# Substitutions in an antibody Fv modelled against a doublecortin domain

The target is the doublecortin domain of mouse doublecortin domain-containing protein 2C.

Target sequence, whose residues appear without a prefix: KTILVYRNGDQFYVGRKFVFSRRRVANFEALLEQLTEQVEVPFGVRRLYTPTRGHPVLGLDALQTGGKYVAAGRERFKKLDYI

Starting Fv, with heavy (HC) and light (LC) chains each numbered sequentially: VH: QVQLVQSGAEVKKPGASVKVSCKAFGYTFTRYQIHWVRQAPGQGLEWVGWIQPKSGRTNYAQKFQGRVTMTRDTSISTAYMELSRLRSDDTAVYYCARFEYKIGALAIWGQGTMVTVSS VL: DIQMTQSPSSVSASVGDRVTIACRASESIDDDLNWYQQRPGKAPQLLIYASTKLASGVPSRFSGSGSGTDFTLTINSLQPEDFATYYCQQVDYNTLTFGGGTKLEIK

Here is the predicted structure of the unmutated complex.
């Protein structure tokens, strides 16, 4: 799957393309760890949100190819124009 | 074991600058933010800012913007906080702390550095 | 910025008492609220993270609760070593904010 990942609280961050597969990413925690390494979120990546309404993404099955997501630590979603 | 060791106490005059160091042991220095938190005598904790050692990116509390500079030297696993144009109300203990991103908190703290600003 | 208000600013209690300390955020912060204990002359120590989870080595007499804007730290059966100042703390996307602190004095 391919997703675009934005940084919570930073409307000037250019969305970063992230490509993953279930063979290389066994679970949601493994995805968050890879995102932490690739997307420099201030407090590490512990949550993903939908970009407009800020709904939490709770697992790998909720991610869609071409989907856009906002990465955050444990802090709340900040509503901004990310896209 | 994981620990943060800070430089010793400083006495400064108003208008001077101070640079406090924070040396990291027992972990990969570049993987974790270092935060600086100060505490004036008898007062509460006040967040100063953070540095991400891998990139060198920083974020400072608004109160300190323009007076604080946070840097690091990854070759010696050391973070620095420099505060300029010191005033008497900058007298405080300055702590460094490592942000534990998996739990979202400051779990590892240095011992603190007393900075006294007096005329 | 999110403001954190702690109450009371100080409290006196006896060994064995149940003590509750409150922290209020000016906006909802979900469960992203931490508690720290600071004994006199020492660096702060993490006590509770994510509102309710005890940090490693923290005695079970400590508990945290709350979500949204209102949070509490509870000490069941207060011990002499619990004389300290307690701070709540939250993260606002790229900044941190501490509450003003609650000083716990043992009668």

All structures and binding effects described here are computed predictions rather than measurements.

## LC V91N

Predicted affinity rises with LC V91N, and this mutant becomes the reference, the design on which further substitutions are made. Both side chains lie against F43, so that contact does not explain the gain. Asparagine may better suit the polar surroundings.

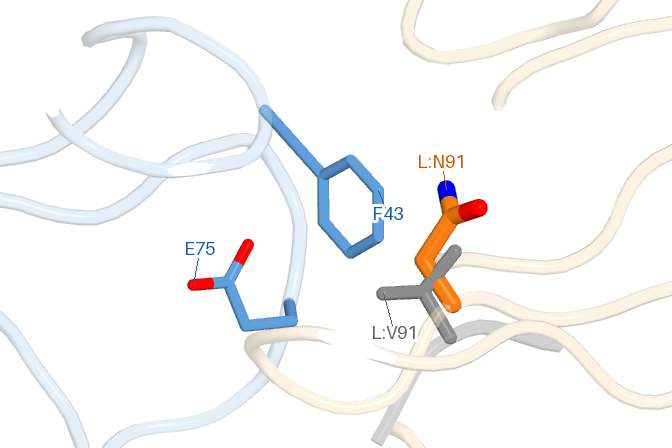
LC V91N is shown near F43 and E75, with the old side chain gray, the new one orange and target residues blue. The close-ups each come from a single predicted structure, whose polar contacts are dashed; some don't hold up in repeat predictions, and the text doesn't count them.

## LC D31N

LC D31N is predicted to be harmless but no improvement, and is not kept. Its salt bridge to R47 becomes a hydrogen bond, while LC D30 takes up the ionic pairing, perhaps compensating.

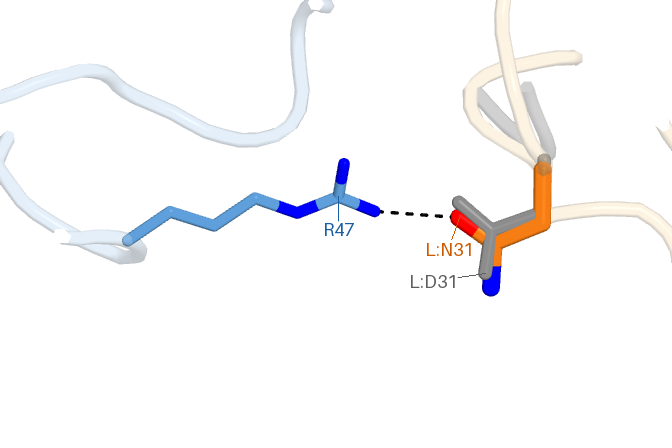
LC D31N is shown with R47.

## HC Q52R, R57E, G104R and LC D30E

This mutant is superior by the score and becomes the reference. HC E57 replaces a like-charge encounter with R7 by a salt bridge, and LC E30, formerly grazing R76, pairs with R46 and R47. HC R52 bonds to the E40 backbone and HC R104 reaches F43, although each approaches a target arginine.

The pose shifts, bringing LC D32 into salt bridges with R46 and R74 and breaking links to E33 and R76. Better charge matching plausibly contributes, but no substitution is isolated.

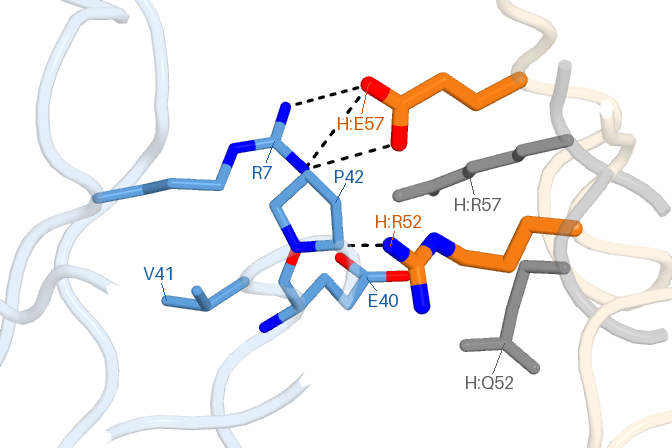
HC Q52R and R57E appear with R7, E40, V41 and P42.

## HC R31K, Q33L and LC N94K

Predicted affinity falls with these three, which are discarded. HC L33 trades a hydrogen bond to the P42 backbone for nonpolar contact with P42 and F43, and LC K94 loosens contact with P42. Either change might be costly; HC position 31 makes no steady contact before or after.

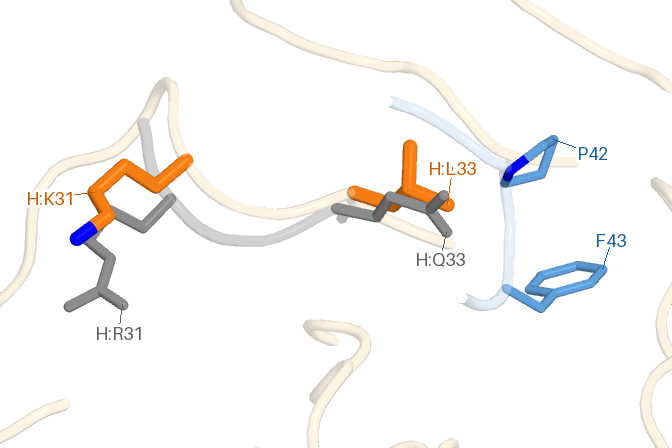
HC Q33L and R31K are drawn with P42 and F43.

## LC S51A

LC S51A is predicted to be harmful, so the reference stands. Neither residue steadily touches the target, suggesting an indirect effect. Elsewhere, contacts with T36, R46 and K78 are lost, while LC L96 meets F43.

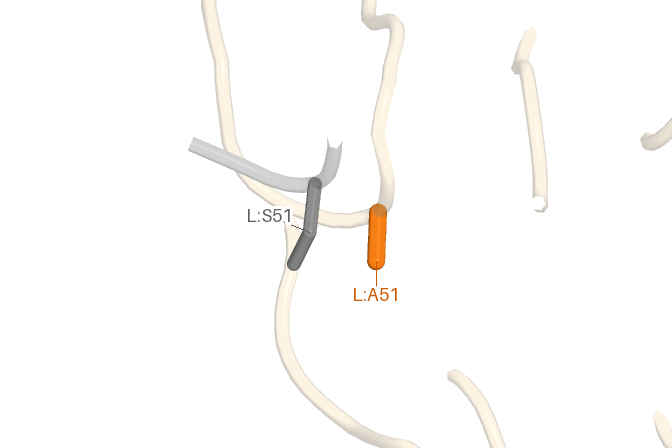
LC S51A has no target residue close enough to draw.

## HC E57Q, F99W and LC Q90D, N94Y

By the model, this mutant is far less likely to bind, and it is dropped. HC Q57 gives up the R7 salt bridge, a plausible cost, and LC E30 loses its bridge to R46. The decline comes despite HC W99 bonding to the F43 backbone, LC D90 turning a hydrogen bond with R74 into a salt bridge, and LC Y94 preserving contact with P42.

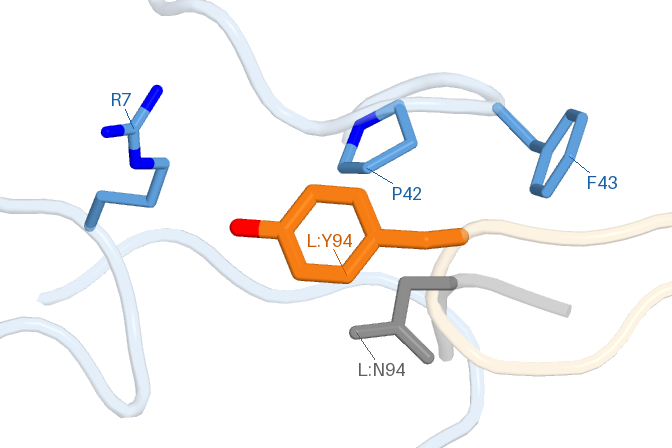
LC N94Y appears with R7, P42 and F43.

## HC P53I, Y101F and LC L96I

Predicted affinity increases, and all three are carried forward. HC F101 still rests against T36 and F43, suggesting that these contacts need no hydroxyl. LC I96 now brushes F43, while HC position 53 stays off the target. Its neighbour HC R52 bonds to the V41 backbone and leaves R7, possibly easing repulsion.

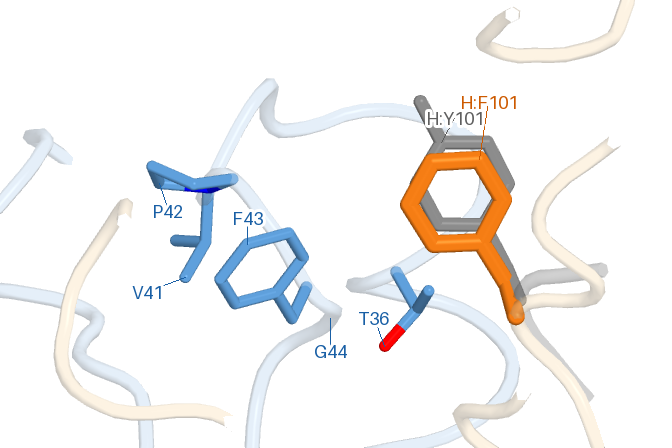
HC Y101F is shown with T36 and V41 through G44.

## HC F99L and LC I29K, D32E, N91L

Predicted affinity hardly changes, and the reference is retained. Both leucines maintain contact with F43. LC K29 only grazes R74, and LC E32 keeps the R74 bridge but loses R46. New interactions, including HC R31 pairing with E37, may offset this and the loss of both LC E30 bridges.

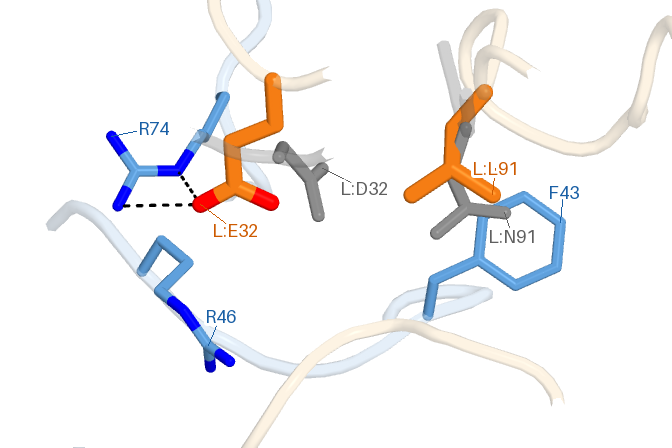
LC D32E and N91L appear with F43, R46 and R74.

## HC I103L and LC S51A, N94K

Together these are predicted to be helpful, and they enter the reference. LC K94 touches P42 as asparagine does, and the other two positions lack steady contacts. The gain may be indirect: HC F101 reaches G44, LC I96 settles against F43, and LC D92 pairs with R74. LC S51A, unfavorable alone on an earlier reference, need not be contributing.

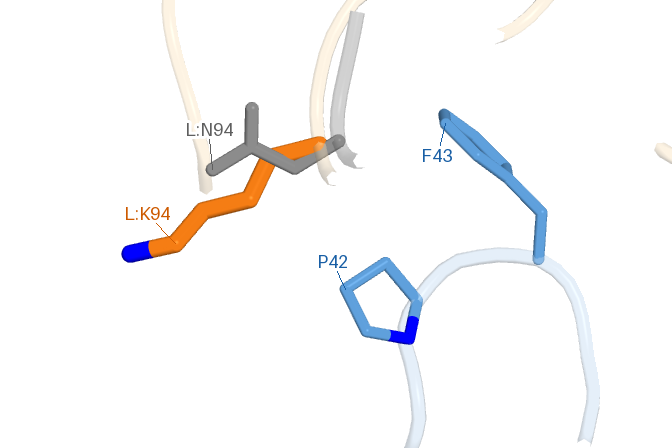
LC N94K is drawn with P42 and F43.

## HC E57Y and LC D31R, D92E

Predicted affinity falls sharply, and none is kept. HC Y57 touches R7 but cannot replace the salt bridge, and LC R31 abandons R46, whereas LC E92 still pairs with R74. Removing acids that face arginines is a likely cause.

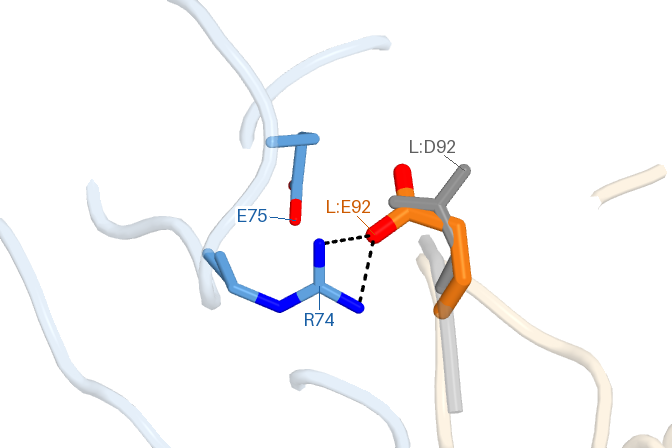
LC D92E is shown with R74 and E75.

## HC R52I and LC Y93D, K94W

The mutant is far inferior by the score and is set aside. HC I52 loses the hydrogen bond to the V41 backbone. LC D93 replaces a ring lying against E75 and K78 with a charge that pairs with K78 but probably repels E75. LC W94 adds contact with R7 to that with P42. Their separate effects are unresolved.

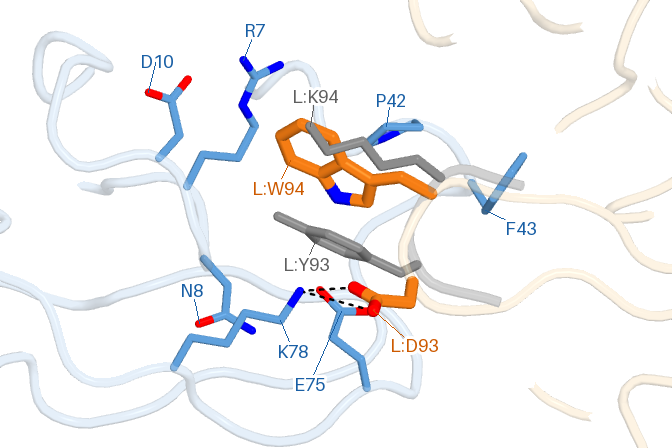
LC Y93D and K94W appear with target residues including R7, P42, E75 and K78.

## HC F99Y, F101Y and LC I96L

These substitutions decrease predicted affinity and are not adopted. LC L96 loses contact with F43, while both tyrosines preserve the phenylalanine contacts and HC Y99 adds a bond to the F43 backbone. Looser packing or the cost of burying hydroxyls could be responsible.

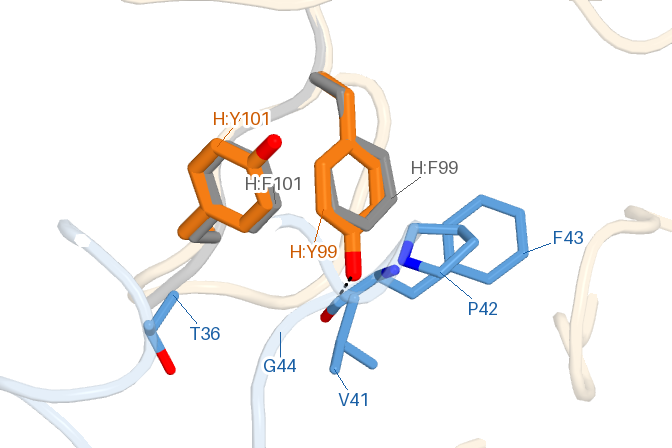
HC F101Y and F99Y are drawn with T36 and V41 through G44.

## HC Q33Y, R52N and LC D92M

This combination is predicted to be very harmful, leaving the reference unchanged. HC Y33 moves its backbone hydrogen bond from P42 to E40, and the shorter HC N52 no longer bonds to V41. LC M92 touches R74 without a salt bridge, and LC E30 and LC D31 lose their bridges to R46. These polar losses may add up.

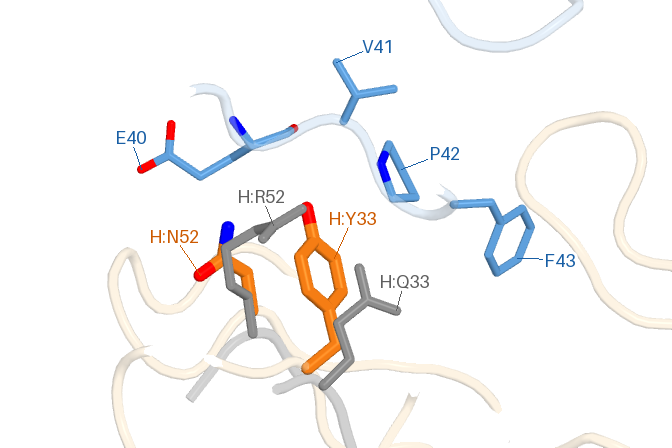
HC Q33Y and R52N appear with E40 through F43.

## HC Y32H, Q33L, A107D and LC A55Q

By the model, this mutant is more likely to bind, and it becomes the reference. Of the four, only HC L33 steadily touches the target, exchanging the P42 hydrogen bond for contact with F43. HC R52 now bonds to the P42 backbone and HC R104 to that of F43, although LC D92 loses its R74 bridge. The replacement bond to P42 may explain why HC Q33L fares better in this combination than earlier.

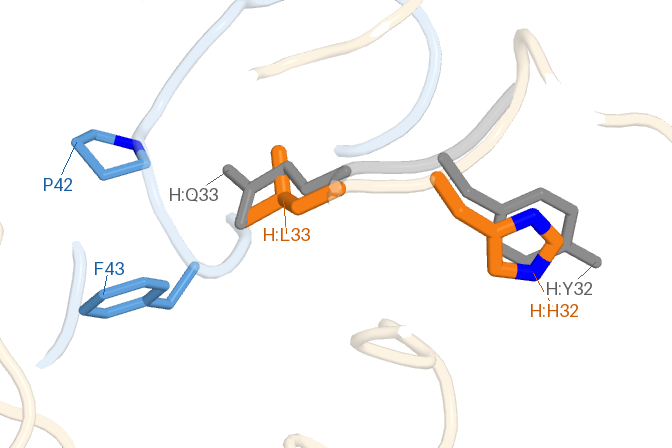
HC Q33L and Y32H are shown with P42 and F43.

## LC D31R

LC D31R alone leaves predicted affinity about level and is not retained. LC positions 30, 31 and 32 all lose salt bridges to R46, so the contacts do not explain this tolerance. It suggests that the earlier steep fall owes more to HC E57Y or LC D92E, although the reference differs.

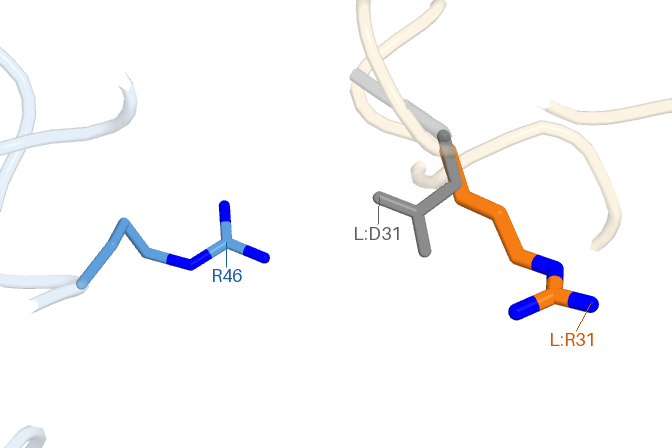
LC D31R is drawn with R46.

## HC F99Y, R104Y and LC N91H

The mutant is inferior by the score and is discarded. HC Y104 removes a like charge beside R46 but surrenders both its contact and its hydrogen bond with F43. HC Y99 again bonds to the F43 backbone, and LC H91 preserves the contacts with F43 and R74. Either tyrosine could be costly, as could the lost bond between LC Y93 and N8.

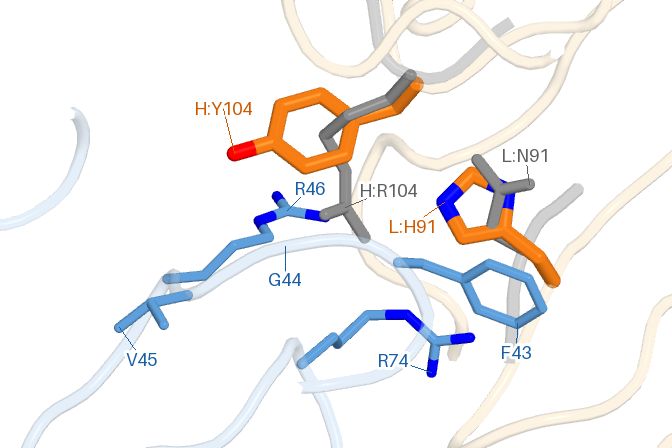
HC R104Y and LC N91H appear with F43 through R46 and with R74.

## LC Y93R

Predicted affinity decreases steeply with LC Y93R, so tyrosine stays. Tyrosine bonds to the N8 backbone and lies against E75 and K78, whereas arginine keeps only E75. The site appears to prefer a hydroxyl-bearing ring to a flexible cation, consistent with the poor result of the mutant containing LC Y93D.

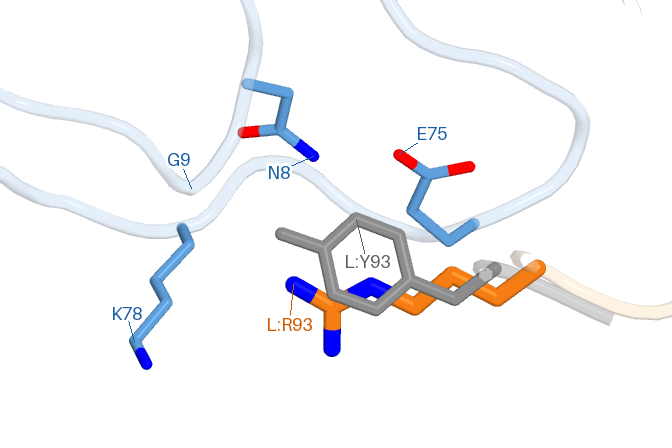
LC Y93R is shown with N8, G9, E75 and K78.

## HC T30I, R31K and LC D31N

These three are predicted to be harmless, without benefit, and the reference stands. HC position 30 remains off the target, HC K31 loses the E37 salt bridge, and LC N31 reduces the R46 bridge to a hydrogen bond. Both bridges seem dispensable.

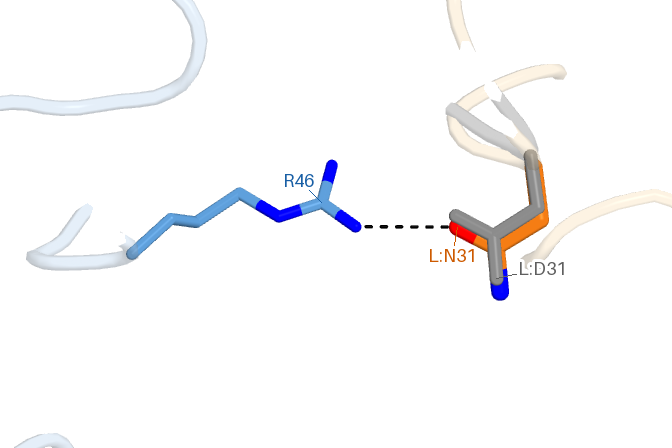
LC D31N appears with R46.

## The final design and what the predictions favor

The best design is the reference established by HC Y32H, Q33L, A107D and LC A55Q. It also carries HC Q52R, P53I, R57E, Y101F, I103L and G104R, and LC D30E, S51A, V91N, N94K and L96I. It is far superior to the start by the score, with a confidently predicted interface.

Final sequences: VH: QVQLVQSGAEVKKPGASVKVSCKAFGYTFTRHLIHWVRQAPGQGLEWVGWIRIKSGETNYAQKFQGRVTMTRDTSISTAYMELSRLRSDDTAVYYCARFEFKLRALDIWGQGTMVTVSS VL: DIQMTQSPSSVSASVGDRVTIACRASESIEDDLNWYQQRPGKAPQLLIYAATKLQSGVPSRFSGSGSGTDFTLTINSLQPEDFATYYCQQNDYKTITFGGGTKLEIK

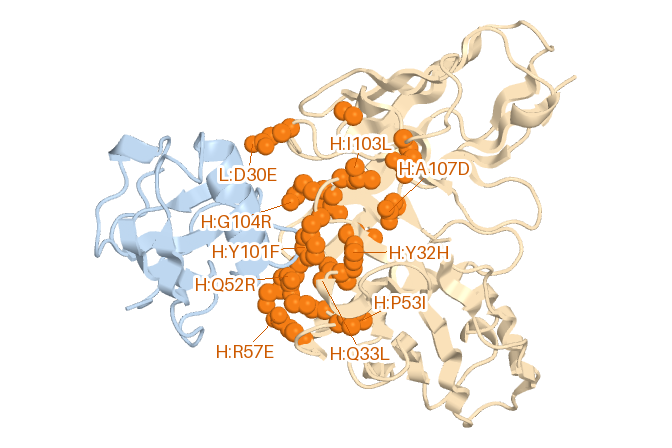
The final complex shows the target in pale blue, the binder in pale orange and side chains differing from the start as orange spheres.

The predictions favor enclosing F43 with largely nonpolar side chains: HC L33, W50, F99 and F101 and LC I96, joined by HC H35 and LC N91. They also favor long hydrogen-bond donors, HC R52 and HC R104, that reach the backbone from V41 to F43. Acids suit the target's arginines, with HC E57 facing R7, and LC E30 and LC D32 facing the cluster of R46, R47 and R74. LC position 31 tolerates neutral or positive residues.

Single substitutions support asparagine over valine at LC 91 and, strongly, tyrosine over arginine at LC 93; most other preferences are inferred from combinations. Within that limit, the predictions favor avoiding a charge at LC 93, loss of the acid at HC 57, shorter side chains at HC 52, and tyrosine or tryptophan at HC 99, even though these rings add a hydrogen bond.